Designing a minibinder against nucleoid-associated protein EPN90_01555

A phenylalanine near the target's N-terminus juts from a helix, with several binder side chains gathered around it. It belongs to EPN90_01555, a nucleoid-associated protein from the bacterial candidate phyla, which our 94-residue minibinder meets with helices 3 and 4 and the loop between them.

The target: MFSKLKQFKDMRSQAKNIQSALAGESAEGSAAWGKVKVVMNGNQEVTTVSIDSELLQEKAKLETALKEATNEVIKKIQKIMTEKVKKMGGLPGIGT

The starting design: LRRIARRLRRAIREFRRQARDEARSEESRRAALSVARILARLLRLVQNPSASGRDFALAFANAFVDVPDGATDLQQAHMGEVLQEFERETARAQ

Predicted structure:
């Protein structure tokens, strides 16, 4: 009982540490040759949106670029989250 | 994956029983219900043929965090055993 409870608490502590470390991670999605950029942290919060002023008069192009940049950054953040969970491989049994 | 699905169903039944046990505190009963819901989500993931190793790994880590603070030491230890078995079985089946 004691050792199993300790194992649970150790793993939970490590999982919380990974969530904290993810808060310090960021990724960028971009589109329109860098004219639209979206930055997201490991908690999946958008922290920056950058739009080149040239696109402000091209609504359809801007909408497409935002969609692409956003989808890209989501995929990058999900990969970072997965890799951090794998590095918790010190947590018994986190598989790929 | 049939083995871990059976284990999950057994654990869900036990925590649901604890959630209905009026001899337990309200906090312990609410925690048991929450744990049963976490386990039910894991069961649905195991039964999803499109689930990947990444899905299992993320669900494993999140389940530890999601166990409520009101869970007793015995509830935490029991959940830990189930989650370790979950990880072992899903890693083998990848």
């Amino acid at each position: 009982m004691f050792s199993k409870l300790k194992q649970f608490k150790d793993m939970r502590s490590q999982a919380k540490n990974i969530q904290s470390a993810l808060a310090g991670e960021s990724a960028e999605g971009s589109a329109a040759w860098g004219k639209v950029k979206v930055v997201m942290n490991g908690n999946q919060e958008v922290t920056t949106v950058s739009i080149d002023s040239e696109l402000l008069q091209e609504k359809a192009k801007l909408e497409t670029a935002l969609k692409e940049a956003t989808n890209e950054v989501i995929k990058k953040i999900q990969k970072i989250m997965t890799e951090k969970v794998k590095k918790m491989g010190g947590l018994p049994g986190i598989g790929t | 994956l049939r083995r871990i699905a059976r284990r999950l169903r057994r654990a869900i039944r036990e925590f649901r029983r604890q959630a209905r046990d009026e001899a337990r505190s309200e906090e312990s009963r609410r925690a048991a219900l929450s744990v049963a819901r976490i386990l039910a989500r894991l069961l649905r993931l195991v039964q999803n043929p499109s689930a990947s190793g990444r899905d299992f790994a993320l669900a494993f880590a999140n389940a530890f965090v999601d166990v409520p603070d009101g869970a007793t030491d015995l509830q935490q230890a029991h959940m830990g055993e189930v989650l370790q078995e979950f990880e072992r079985e899903t890693a083998r089946a990848q």

Every structure and every effect on binding here is predicted by computation, and none is measured. All mutations are in the binder, and each mutant is built on, and compared with, the best design so far.

1. We begin with V67W and G80T. Val67, in the loop, touches target Phe8 and makes a backbone hydrogen bond with Arg12, while Gly80 in helix 4 grazes Phe8. Predicted affinity decreases sharply, and no reliable complex emerges. Tryptophan may crowd the loop, but either mutation could be responsible.

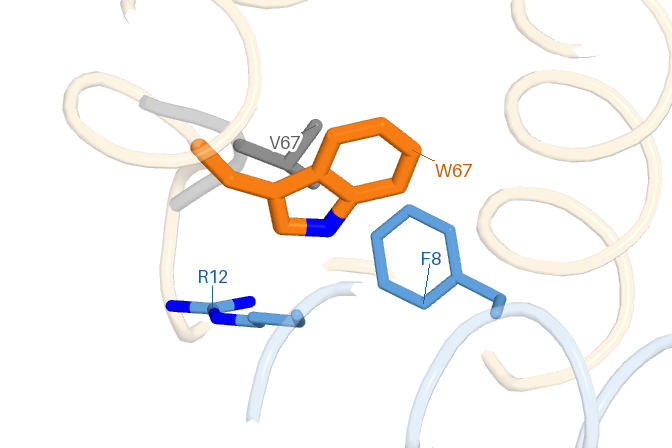
V67W overlaid on the earlier pose, with the old side chain gray, the new one orange, and target Phe8 and Arg12 blue. Throughout, dashed lines are the polar contacts of just the one model drawn; some don't hold up in repeat predictions, and the text doesn't count them.

2. D73Y replaces an aspartate early in helix 4 that rests on target Leu5 and forms a salt bridge with Lys9. The result is a large decrease in predicted affinity. The binder cannot be placed with confidence, so we can only suspect the lost charge or the added bulk.

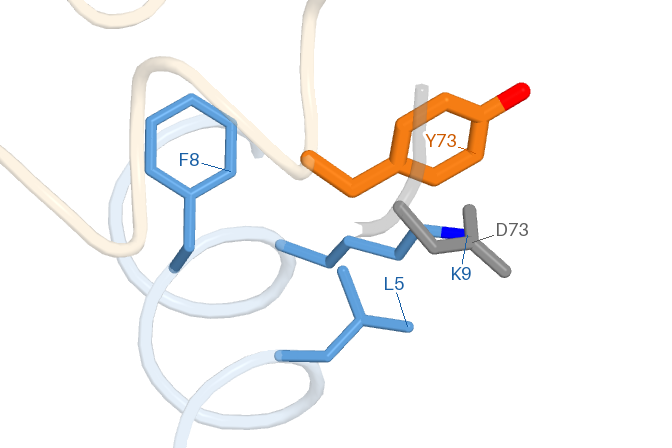
D73Y on the earlier pose, beside target Leu5, Phe8 and Lys9.

3. D73M offers the same neighbors, target Leu5 and Lys9, a flexible side chain. Again predicted affinity decreases steeply, leaving no dependable structure. That suggests the trouble lies in removing aspartate, which may also steady the start of its own helix.

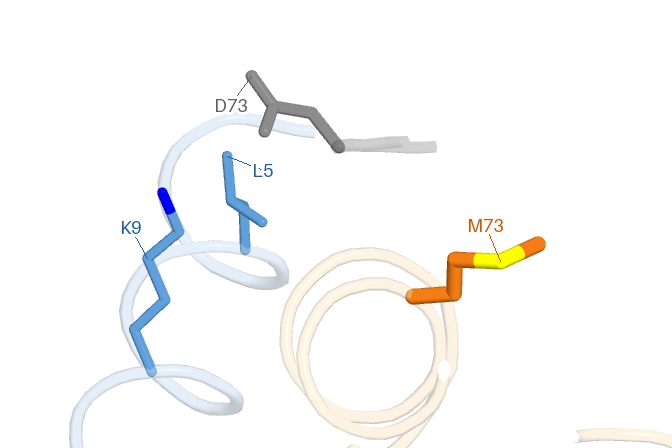
D73M on the earlier pose, beside target Leu5 and Lys9.

4. In helix 3, A61I enlarges a residue that only brushes target Ala15. Predicted affinity increases, and we keep the mutation. Ile61 reaches target Ala15, Ile18 and Leu91, probably filling hydrophobic space that alanine leaves empty. Elsewhere, binder Phe64 gains a backbone hydrogen bond with target Arg12, while Arg54 leaves target Thr82.

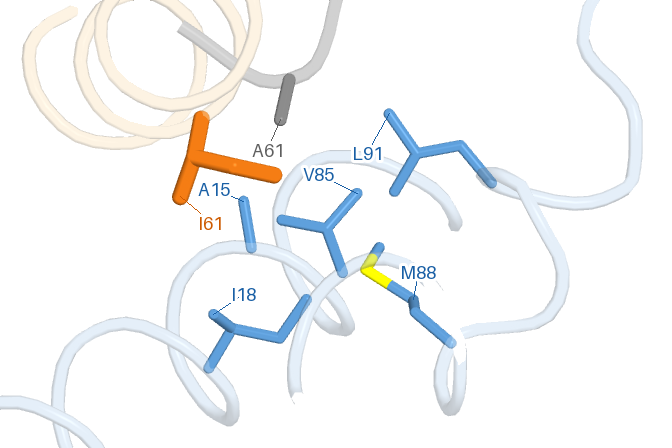
A61I among target Ala15, Ile18 and Leu91.

5. Next come V65Y and D73Y. Val65 in helix 3 lies against target Ala15, Lys16 and Gln19, and Asp73 now touches only Leu5. Predicted affinity decreases greatly, with no trustworthy pose. D73Y has already done this alone, so we learn little about position 65.

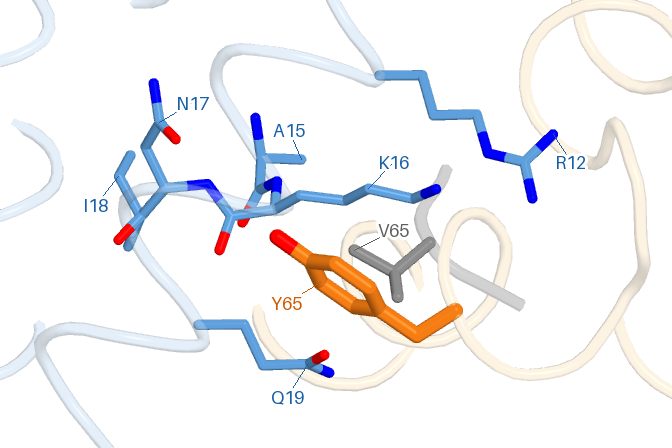
V65Y on the earlier pose, near target Ala15, Lys16 and Gln19.

6. D55A removes a helix 3 aspartate with no steady target partner, while V65K puts a charge on the Ala15, Lys16 and Gln19 patch. We see a decrease in predicted affinity. Ala55 finds no partner, Lys65 retains only Gln19, and Phe64 loses its hydrogen bond. Repulsion from target Lys16 is plausible, though the mutations are not separated.

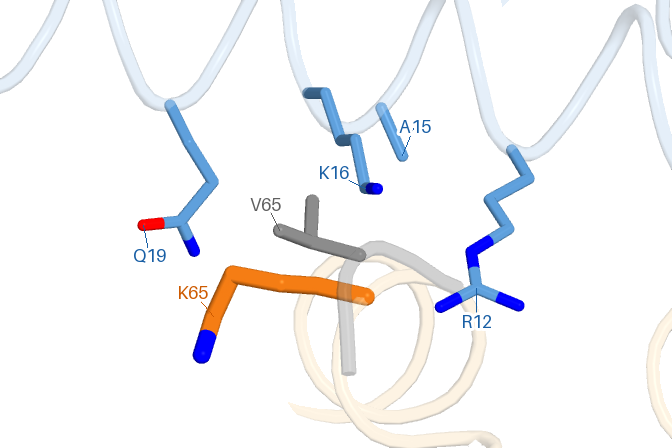
V65K facing target Arg12, Ala15, Lys16 and Gln19.

7. L58M and I61L exchange hydrophobic residues in helix 3, where Leu58 meets target Met81 and Ile61 meets Ala15, Ile18 and Leu91. Predicted affinity is essentially unchanged, so neither is kept. Met58 still meets Met81, and Leu61 holds Ala15 and Ile18 without Leu91. Similar nonpolar shapes seem acceptable here.

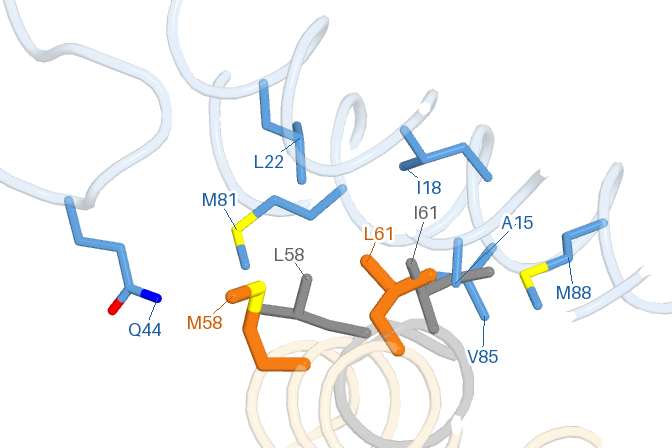
I61L and L58M with target Ala15, Ile18 and Met81.

8. Still in helix 3, we pair A57L with F60L. Ala57 has no lasting target contact, and Phe60 leans on target Leu91 and Ile94. Predicted affinity increases, and both mutations go forward. Leu57 reaches target Val85, Leu60 keeps Leu91, and binder Arg54 and Glu87 gain a hydrogen bond to Gln78 and contact with Ile94, respectively. Wider hydrophobic coverage may explain the gain, but the credit belongs to the pair.

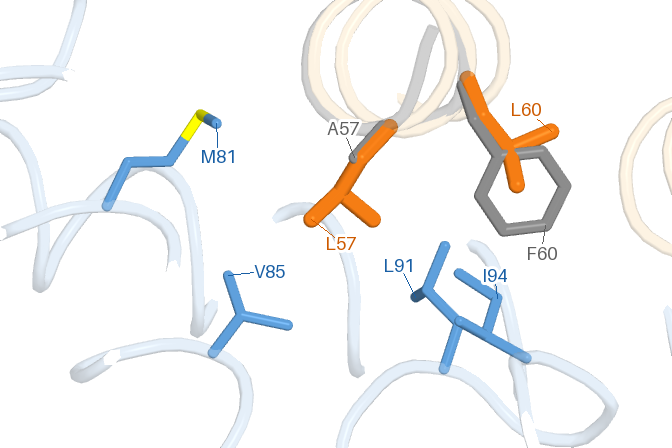
F60L and A57L with target Met81, Val85, Leu91 and Ile94.

9. D73V and E81Y alter two helix 4 acids, which touch target Leu5 and Lys4, respectively. Predicted affinity decreases heavily, and the binder's placement becomes uncertain. Losing Asp73 is the likelier cause, given the earlier mutants there, although Tyr81 may contribute.

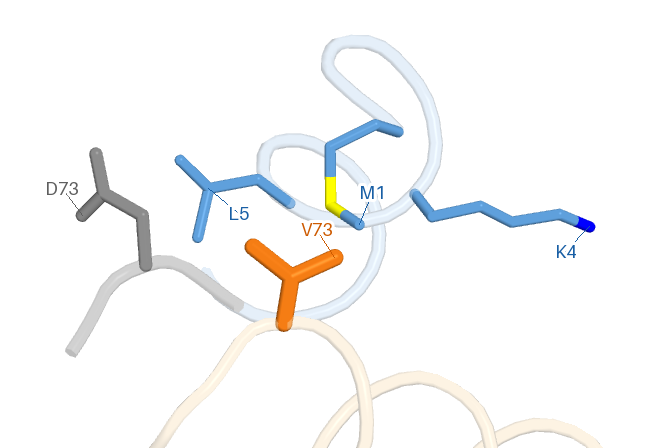
D73V on the earlier pose, near target Met1, Lys4 and Leu5.

10. L57V shortens the side chain on target Val85, and G80F adds a ring where glycine skims Phe8. Predicted affinity holds level, and we keep neither. Val57 scarcely reaches Val85, whereas Phe80 spreads across target Lys4, Gln7, Phe8, Met11 and Ile94. Binder Phe64 loses its Ala15 contact and its hydrogen bond with Arg12, so gains and losses may cancel.

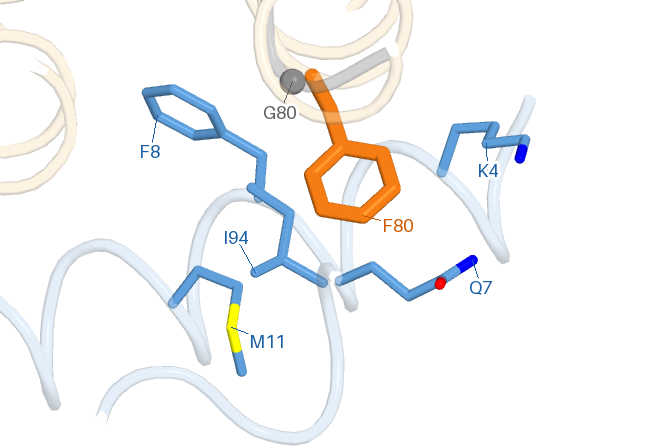
G80F among target Lys4, Gln7, Phe8, Met11 and Ile94.

11. Now consider R54M with E81D. Arg54 in helix 3 hydrogen-bonds to target Gln78 and lies against Met81, while Glu81 touches Lys4. There is no appreciable change in predicted affinity, and the mutant is set aside. Met54 settles on target Met81 and Thr82, and Asp81 forms a salt bridge with Lys4, perhaps offsetting the lost hydrogen bond.

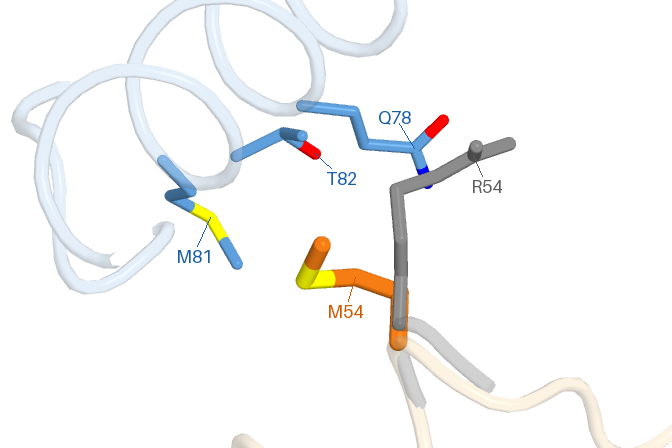
R54M beside target Gln78, Met81 and Thr82.

12. R54M returns with Q84M, which replaces a helix 4 glutamine that hydrogen-bonds to target Gln7 and touches Met11. Predicted affinity stays about the same, so the best design so far stands. Met54 sits as before, and Met84 keeps Met11. Apparently nonpolar contact can stand in for these two hydrogen bonds.

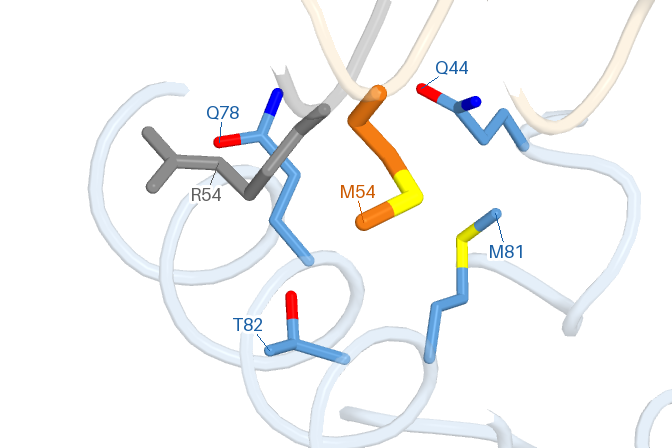
R54M with target Gln44, Gln78, Met81 and Thr82.

13. I61S puts a small polar residue where isoleucine meets target Ala15 and Ile18. Predicted affinity decreases. Ser61 hydrogen-bonds to target Gln19, but both hydrophobic contacts disappear, as do those of Leu57 with Val85 and Phe64 with Ala15. Nonpolar bulk here seems to support the neighboring contacts too.

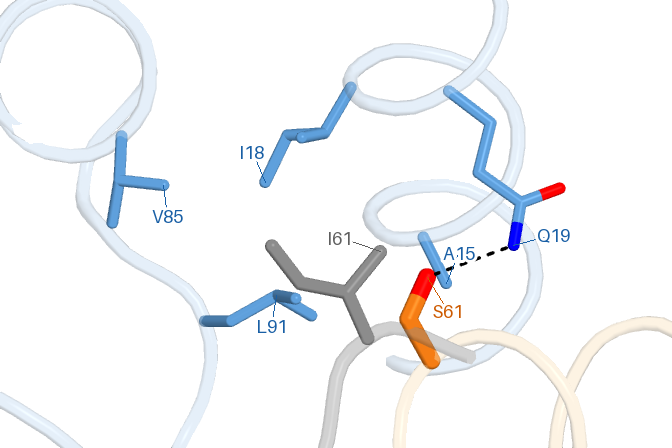
I61S near target Ala15, Ile18 and Gln19.

14. R54Y and E81W bring aromatic rings to the positions facing target Gln78 and Met81, and Lys4, respectively. Predicted affinity hardly moves, and neither is retained. Tyr54 lies against target Gln44, Gln78 and Met81, while Trp81 makes no consistent contact. Position 81's hold on Lys4 therefore looks dispensable.

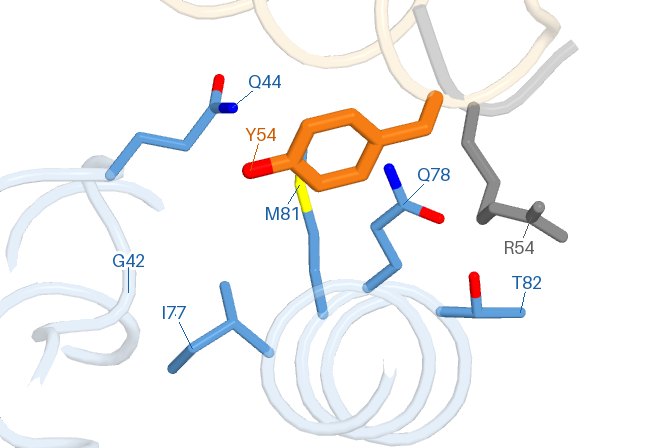
R54Y among target Gln44, Gln78 and Met81.

15. M79Q swaps a helix 4 methionine on target Phe8 for a polar residue of similar size. The decrease in predicted affinity is large, with no reliable complex to inspect. Burying an amide is costly, and it could disturb either the surroundings of Phe8 or the binder's own core.

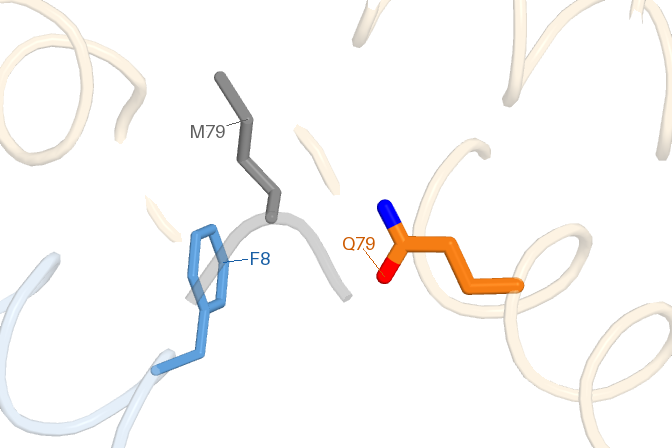
M79Q on the earlier pose, beside target Phe8.

16. L60V trims the residue on target Leu91, and F64Y adds a hydroxyl to the helix 3 ring that touches target Phe8, Met11, Arg12, Ala15 and Leu91. Predicted affinity is much the same, so we keep neither. Both side chains retain those neighbors, although the backbone hydrogen bonds from positions 64 and 65 to Arg12 go. The preserved packing probably suffices.

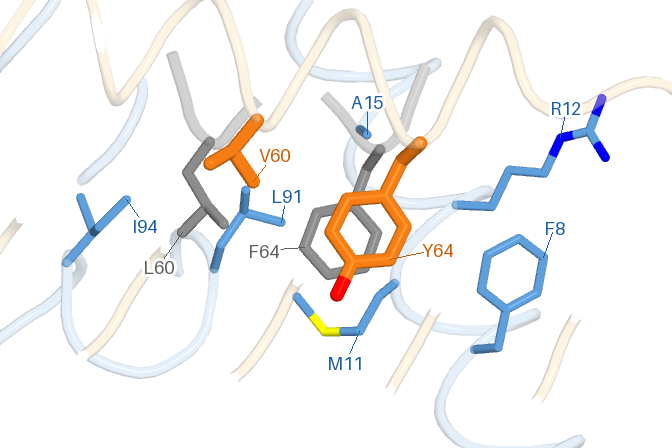
F64Y and L60V with target Phe8, Met11, Arg12, Ala15 and Leu91.

17. R54A and E87G remove two charged side chains, the arginine on target Gln78 and Met81 and a helix 4 glutamate on Ile94. Predicted affinity increases greatly, and both are kept. Ala54 touches Gln78, and Gly87 only grazes Ile94. Binder Asp55 gains a hydrogen bond to Gln78, Leu57 gains Met81, Leu58 trades Met81 for Asn43, and Met79 leaves Phe8. Smaller residues may let the helices settle differently, but these contacts do not clearly explain so large a gain.

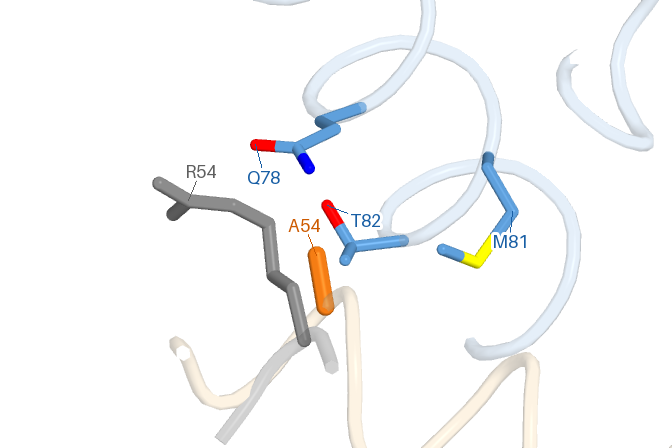
R54A beside target Gln78, Met81 and Thr82.

That last mutant ranks best overall. It carries R54A, A57L, F60L, A61I and E87G, with a confidently modelled interface and a predicted affinity far above that of the starting design.

The final design: LRRIARRLRRAIREFRRQARDEARSEESRRAALSVARILARLLRLVQNPSASGADFLLALINAFVDVPDGATDLQQAHMGEVLQEFGRETARAQ

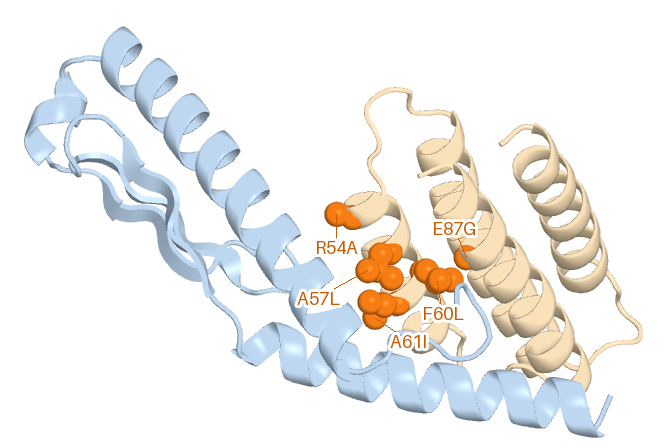
The whole final complex, with the target pale blue, the binder pale orange, and side chains that differ from the start as orange spheres.

So what does this target want? The predictions favor a hydrophobic face on binder helix 3. That means isoleucine or leucine at 61 against target Ala15 and Ile18, an aromatic ring at 64 beside Phe8 and Met11, and valine at 65 by Lys16. They also favor two pairs whose members are never tested alone: leucines at 57 and 60, facing target Val85 and Leu91, and small residues at 54 and 87.

Toward the target's N-terminus, they favor keeping binder Asp73 and Met79, even though the final model shows neither the former's salt bridge nor the latter's contact with Phe8. The best design also retains the loop, where Val67 and Asp69 engage target Arg12. Positions 81 and 84 appear more forgiving.

The predictions argue against replacing Asp73, against serine at 61 or glutamine at 79, and against combining V67W with G80T or D55A with V65K. And as the Phe80 mutant shows, extra contacts need not increase predicted affinity.